# A minibinder against a DUF3467 protein, mutation by mutation

The target was a DUF3467 domain-containing protein from unclassified Candidatus Saccharibacteria. Its site combined an exposed β-strand edge with a neighbouring helix, whose hydrophobic face was bordered by lysines.

Target sequence: MADNTKKQANINFNLNPNRTPVLYVDSYLISNNDHAVTFSFAQALPGPNQQNIVARVAMTKAQAKDFLKTINDHLEKFEV

Starting design, a 65-residue minibinder: SRIILKSDAKSDDEFLREALLIMLYILLMSEEEPAKDNNIELVFQRGPATPEFLELLRLAEEKLQ

The predicted pose of the binder on its target:
Amino acid sequence: MADNTKKQANINFNLNPNRTPVLYVDSYLISNNDHAVTFSFAQALPGPNQQNIVARVAMTKAQAKDFLKTINDHLEKFEV
Amino acid sequence: SRIILKSDAKSDDEFLREALLIMLYILLMSEEEPAKDNNIELVFQRGPATPEFLELLRLAEEKLQ
């Protein structure tokens, strides 16, 4: 018997570009504690050692591993 | 605490790939040795390569092949 046999529901992705803009980032921060991994994304600002954190996301350690693996596998396929 | 990992990568794509590999390594090691990485923040930036970055990259490459 398949445990967690939920069928893929139709997933609607709602996007409001005014509230969820595309952001270019050039620095990454990762931190974790006993419960979660937080990724923070930053942009360089003019001036020495100036960085602005523009987005932060937290997930479980298991989700973070899957996320990073997915990104790595994608980049390997396209050699970027 | 905060550890700055600077990479002298030649491109944004190389920098991202290096950062992803190190991030995967630290998460894998945190599962095997949970007490070692509590409350550490790693910061990935481009710049003159730091010894901490080079060592972590070497370890990550060795572990994840």

The binder laid its first helix along this site and paired its second strand with the target's, through backbone hydrogen bonds from binder Leu42 and Phe44 to target Ile30 and Tyr28. Each candidate was made from, and compared with, the best design so far, called the baseline. All structures and effects on binding were computed, not measured.

## Candidate 1: Glu31 to His

With Glu31 changed to His, the variant was expected to fall short of the baseline in binding. Glu31, on the binder's first helix, had formed a salt bridge with target Lys65. Histidine is mostly neutral and would probably be a poor substitute in that pairing, but the variant could not be placed reliably on the target, so its contacts remained unknown. Glu31 stayed.

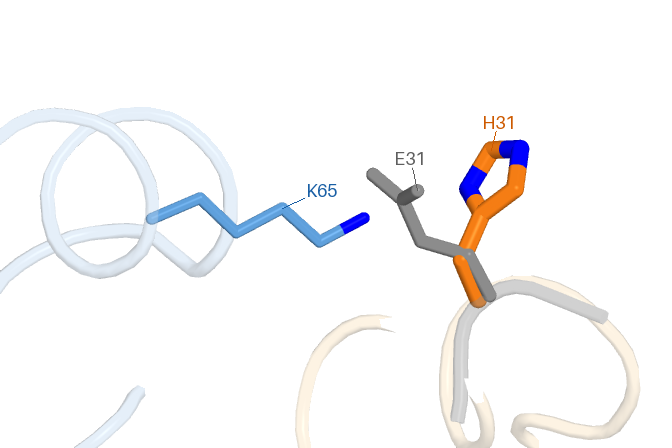
Glu31 to His beside target Lys65, with the old side chain in gray, the new one in orange and the target in blue. The close-ups each come from a single predicted structure, whose polar contacts are dashed; the discussion ignores those that don't recur across predictions.

## Candidate 2: Asp13 to Arg

Asp13 to Arg was predicted to be favorable for binding. The aspartate, in the first helix, had made no consistent contact with the target. Arginine hydrogen-bonded to the backbone of target Leu75 and lay against Leu75 and Glu79. Its length presumably let it bridge the gap, and a positive charge should suit the neighbourhood of a glutamate better than a negative one. This candidate became the baseline.

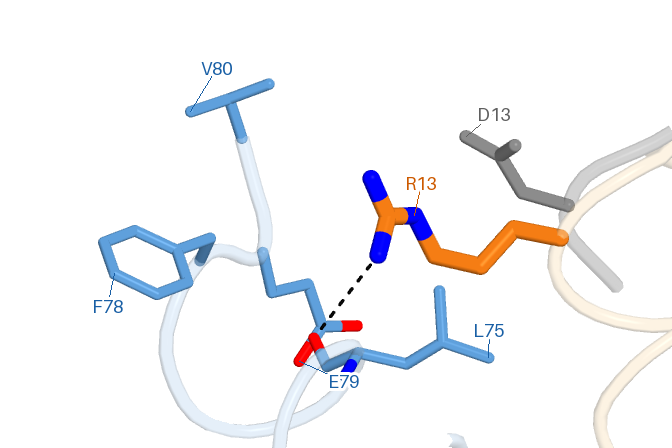
Asp13 to Arg, with target Leu75, Phe78, Glu79 and Val80.

## Candidate 3: Glu31 to Gly

Following the mutation of Glu31 to Gly, the modelled complex showed impaired binding. The salt bridge to target Lys65 disappeared with the side chain. The glycine backbone hydrogen-bonded to target Lys61, and binder Leu27 came against Lys65, but these contacts apparently did not repay the loss. Glycine also tends to destabilize helices, which may have added to the cost. The mutation was dropped.

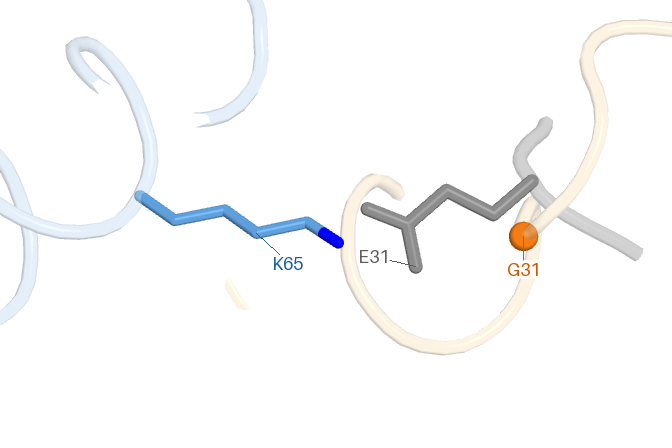
Glu31 to Gly, shown with target Lys65.

## Candidate 4: Glu41 to Tyr

The Glu41 to Tyr variant was predicted to bind less well than the baseline. On the binder's second strand, the glutamate had rested across target Leu29 and Ser31, whereas tyrosine touched only Ser31. Binder Leu27 again picked up target Lys65. A flexible side chain may have followed the strand surface more easily than a rigid ring, and the baseline kept its glutamate.

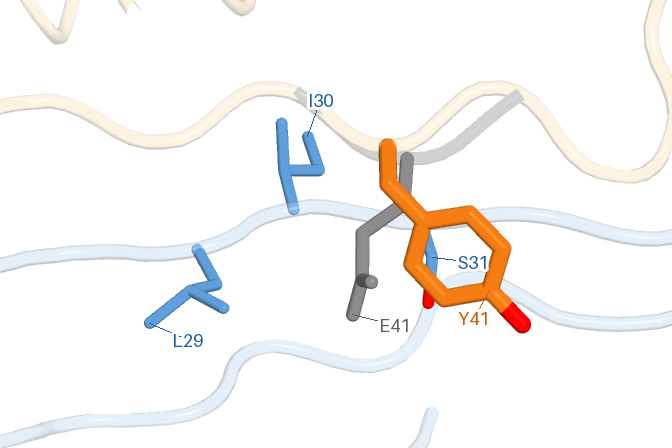
Glu41 to Tyr, alongside target Leu29, Ile30 and Ser31.

## Candidate 5: Met23 to Ile

In silico, the affinity of the Met23 to Ile variant declined steeply relative to the baseline. Met23 had reached from the first helix into a hydrophobic cluster of target Tyr28, Ile30, Phe39 and Leu68. Isoleucine is also hydrophobic, but it is shorter and branches next to the backbone, so it probably could not fill the same space. No trustworthy bound structure emerged to test that idea. Met23 was retained.

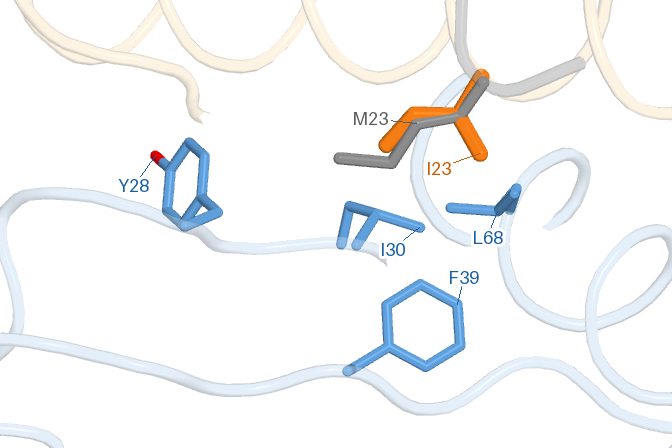
Met23 to Ile among target Tyr28, Ile30, Phe39 and Leu68.

## Candidate 6: Arg17 to Thr

Given the mutation of Arg17 to Thr, the variant was expected to bind more weakly than the baseline. This helix residue had hydrogen-bonded to the backbone of target Leu75 in the starting design, but in the baseline it only grazed target Asn72. Threonine just brushed Leu75. Such marginal contacts did not explain the decline, though threonine's poorer fit to helices might. The baseline stood.

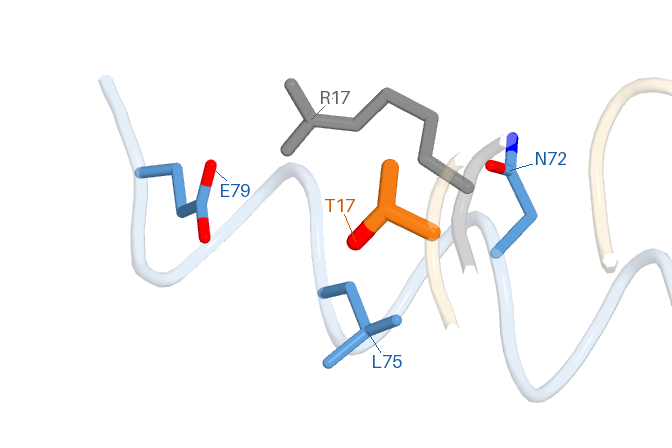
Arg17 to Thr, with target Asn72, Leu75 and Glu79.

## Candidate 7: Asn38 to Asp

Asn38 to Asp had essentially no effect on predicted binding. The asparagine, in a binder loop, had leaned on target Asn33, while the aspartate made only glancing contact with target Asn32. The two side chains are nearly the same shape, and the loop seemed to tolerate the added charge. With nothing gained, the mutation was not carried forward.

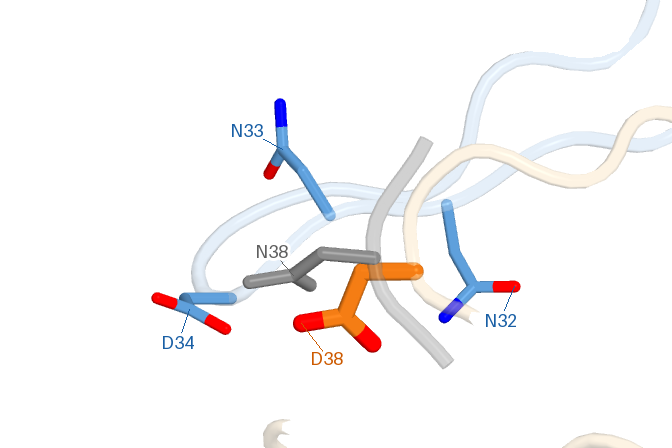
Asn38 to Asp near target Asn32, Asn33 and Asp34.

## Candidate 8: Ser30 to Gln and Glu41 to Tyr

After Ser30 to Gln and Glu41 to Tyr together, computed binding was about unchanged. On the helix, glutamine kept the serine's hydrogen-bond partner, target Lys61, and added target Asn32. Tyr41 this time touched both target Leu29 and Ser31, and binder Ile40 gained a backbone hydrogen bond with Asn32. Since Tyr41 alone had been unfavorable on the same baseline, Gln30 plausibly compensated for it. Neither mutation was kept.

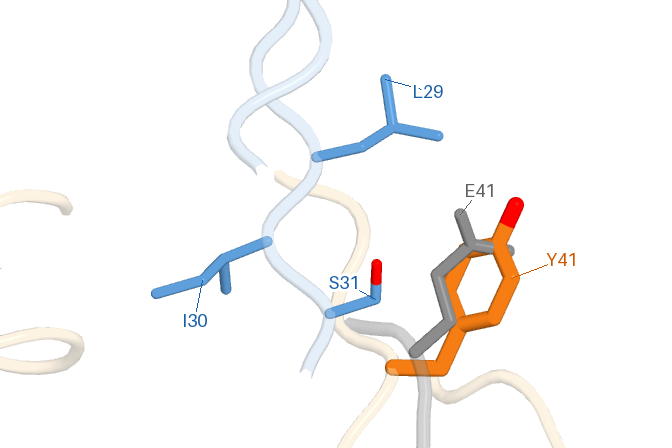
Glu41 to Tyr in the double mutant, with target Leu29, Ile30 and Ser31.

## Candidate 9: Leu42 to Tyr

The Leu42 to Tyr variant was predicted to bind the target better. Like leucine, tyrosine paired its backbone with target Ile30 and set its side chain against that residue. Elsewhere, binder Leu27 gained contact with target Lys65, but that had also happened in unfavorable candidates. The ring may have covered Ile30 more fully, although the contacts gave no clear reason for the gain. Tyr42 joined Arg13 in the baseline.

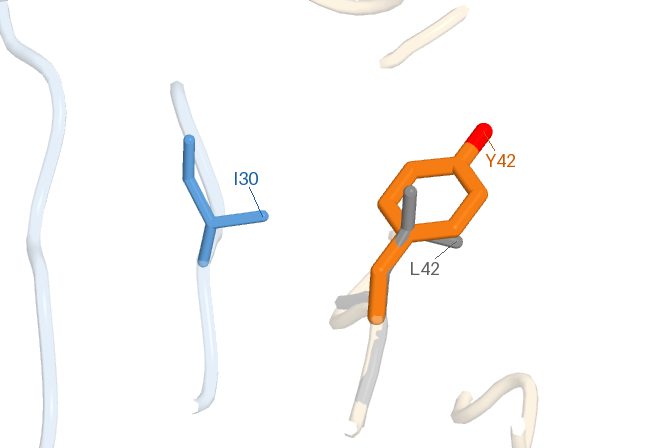
Leu42 to Tyr beside target Ile30.

## Candidate 10: Met23 to Tyr and Val43 to Trp

With Met23 to Tyr and Val43 to Trp, computed affinity fell far below the baseline's. Met23 had occupied the target's hydrophobic cluster, and Val43, on the second strand, had sat against target Leu29. The variant's position on the target was too uncertain to assign contacts. Either large ring could have crowded the interface, and their effects could not be separated. Both were discarded.

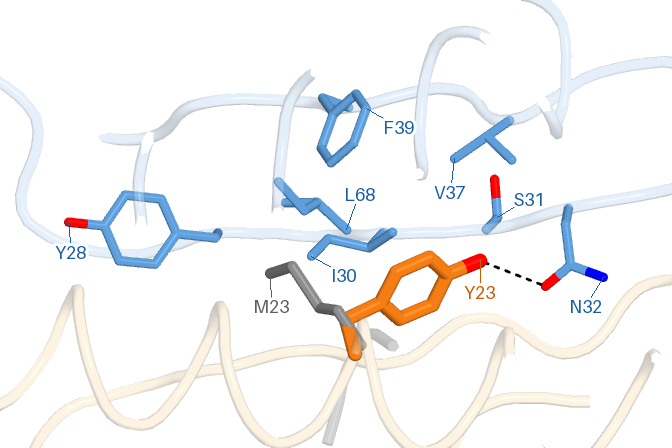
Met23 to Tyr, with target residues including Tyr28, Ile30, Phe39 and Leu68.

## Candidate 11: Ala19 to Leu

With Ala19 changed to Leu, the variant was expected to fall far short of the baseline in binding. Both side chains touched target Tyr28 from the first helix, so the extra bulk found no new partner, and binder Met23 lost its own contact with that ring. The likeliest reading was that leucine crowded a space suited to a methyl group. Ala19 stayed.

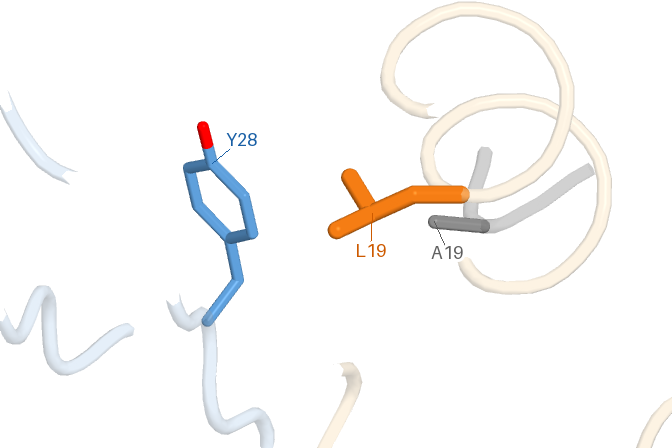
Ala19 to Leu next to target Tyr28.

## Candidate 12: Leu20 to Thr and Leu27 to Val

Leu20 to Thr combined with Leu27 to Val was favorable for predicted binding. Both mutations trimmed the first helix. Thr20 kept the leucine's contacts with target Leu68, Ile71 and Asn72, while Val27 held target Val37 and Lys65 but gave up Ile30 and Ala64. Binder Leu28 now reached Lys65, and binder Ser30 met target Asn32 and made a backbone hydrogen bond to target Lys61.

Smaller side chains may have let the helix settle closer, though neither mutation could be credited separately. Binder Met23 again lost target Tyr28, suggesting that this loss alone had not caused the previous decline. Both mutations entered the baseline.

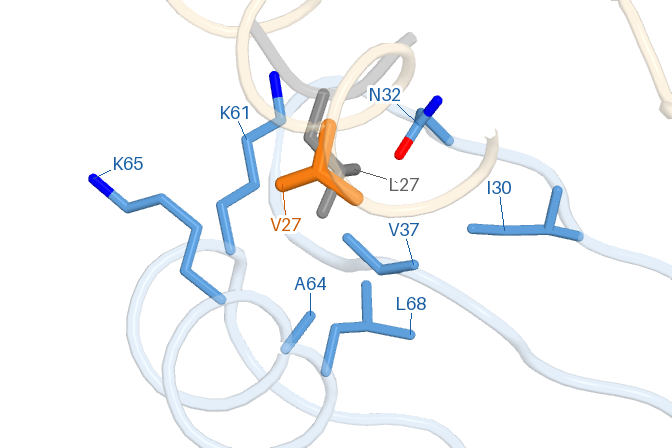
Leu27 to Val, with target residues including Ile30, Val37, Ala64 and Lys65.

## Candidate 13: Leu24 to Phe and Glu31 to Arg

Following Leu24 to Phe and Glu31 to Arg, the modelled complex showed severely impaired binding. On the helix, Phe24 kept the leucine's contacts with target Lys65, Leu68 and Lys69. Arg31 replaced the salt bridge to Lys65 with a positive charge close to that lysine. Repulsion was the natural suspect, consistent with the other losses of Glu31, but a cost from phenylalanine could not be excluded. Neither mutation was retained.

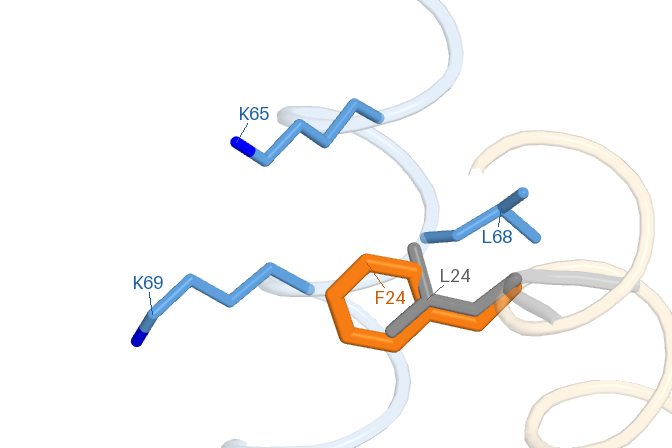
Leu24 to Phe, with target Lys65, Leu68 and Lys69.

## Candidate 14: Phe44 to Tyr

The Phe44 to Tyr variant was predicted to bind worse. This strand residue kept its backbone hydrogen bond and side-chain contact with target Tyr28, and also reached target Ile30, so the contacts did not account for the decline. Perhaps the added hydroxyl sat in hydrophobic surroundings without a hydrogen-bond partner. Phe44 remained.

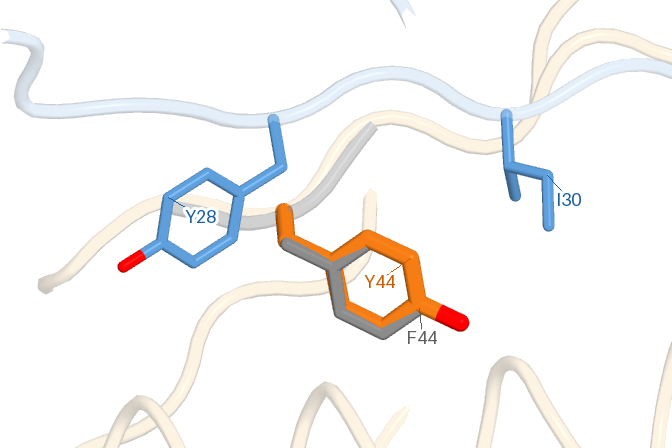
Phe44 to Tyr beside target Tyr28 and Ile30.

## Candidate 15: Phe15 to Ile

In silico, the Phe15 to Ile variant's affinity dropped sharply from the baseline. Phe15, in the first helix, had lain against target Tyr28, whereas isoleucine made no lasting contact. Binder Leu16 also lost Tyr28, binder Leu28 lost target Lys65, and binder Asn38 lost a hydrogen bond to target Asp34. Such scattered losses suggested that the ring helped seat the whole binder. The mutation was dropped.

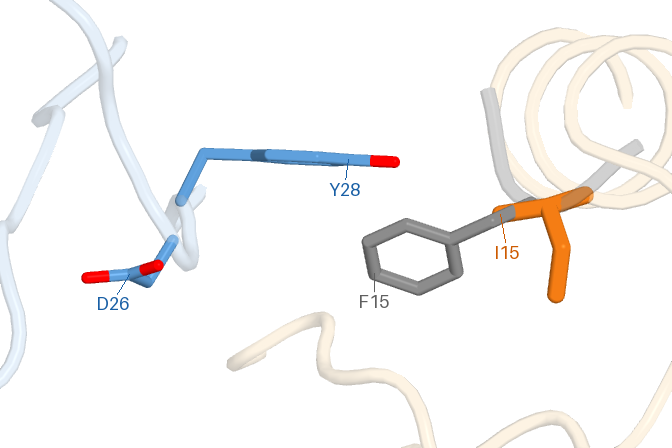
Phe15 to Ile, with target Asp26 and Tyr28.

## Candidate 16: Phe44 to Met

Given the mutation of Phe44 to Met, the variant was expected to roughly equal the baseline in binding. Methionine preserved both the strand pairing and the side-chain contact with target Tyr28, although binder Leu24 lost target Lys69. A flexible nonpolar chain could apparently stand in for the ring where the more polar tyrosine could not. The baseline was unchanged.

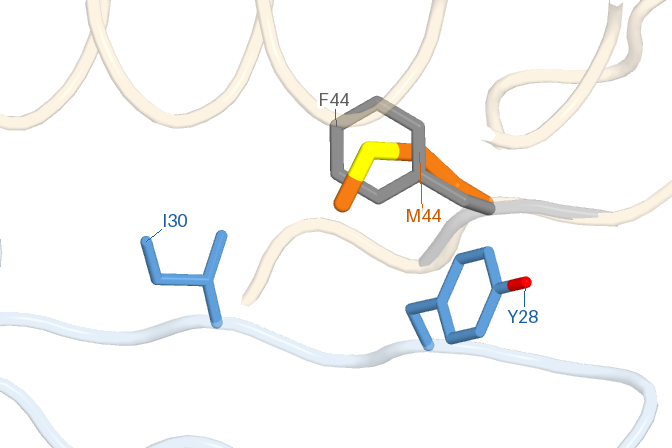
Phe44 to Met, shown with target Tyr28 and Ile30.

## Candidate 17: Thr20 to Trp and Gln45 to His

Thr20 to Trp with Gln45 to His was predicted to be unfavorable. Tryptophan spread from the helix over target Tyr28, Phe39, Phe41, Phe67, Leu68, Ile71 and Leu75, with a backbone hydrogen bond to Asn72. Binder Leu21, Met23 and Val27 gained contacts too, but binder Leu16, Ala19 and Leu24 lost target Leu75, Tyr28 and Lys65, respectively. On the strand, Gln45 had skimmed target Ser27 and Gln51, and histidine skimmed only Ser27. The large indole may have won its contacts by shifting the helix, though neither mutation was tested alone. Both were discarded.

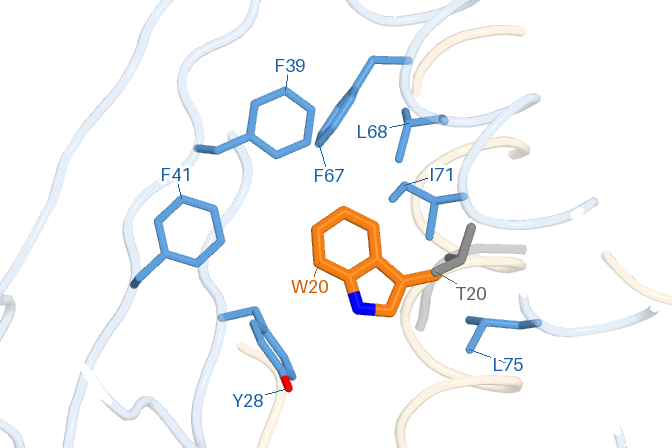
Thr20 to Trp among target Tyr28, Phe39, Phe41, Phe67, Leu68, Ile71 and Leu75.

## The best design and what the target wanted

Candidate 12 was the best overall, carrying Asp13 to Arg, Leu20 to Thr, Leu27 to Val and Leu42 to Tyr. Its predicted binding was far better than the starting design's, and its interface was modelled with confidence.

Final sequence: SRIILKSDAKSDREFLREATLIMLYIVLMSEEEPAKDNNIEYVFQRGPATPEFLELLRLAEEKLQ

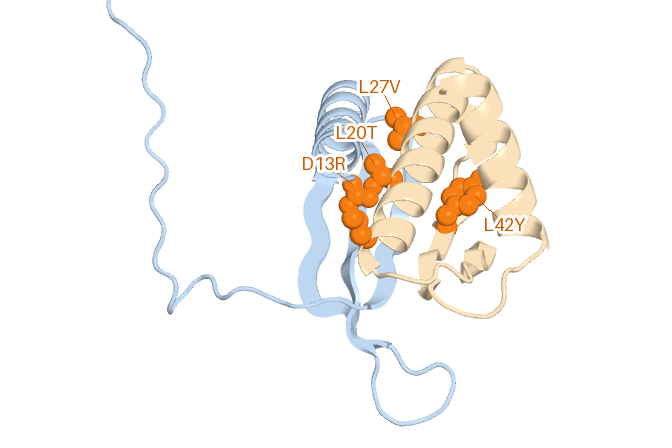
The whole final complex, with the target in pale blue, the binder in pale orange and the side chains that differ from the start as orange spheres.

The predictions favored a binder helix that fitted closely around target Tyr28, with an aromatic ring at position 15, leucine at 16 and a small alanine at 19, and that sent a long, flexible Met23 into the adjoining hydrophobic cluster. They preferred the smaller Thr20 and Val27, as a pair, to leucines. On either side of this core they favored complementary charges, with binder Arg13 near target Leu75 and Glu79, and binder Glu31 against target Lys65.

On the binder strand, whose backbone paired with target Tyr28 and Ile30, the predictions favored tyrosine at 42 and nonpolar phenylalanine or methionine at 44. They argued against losing the acid at 31, putting isoleucine at 15 or 23, enlarging position 19, and introducing Thr17, Tyr44 or Tyr41 on its own. Throughout, they seemed to favor a close fit of shape and charge over simply touching more of the target.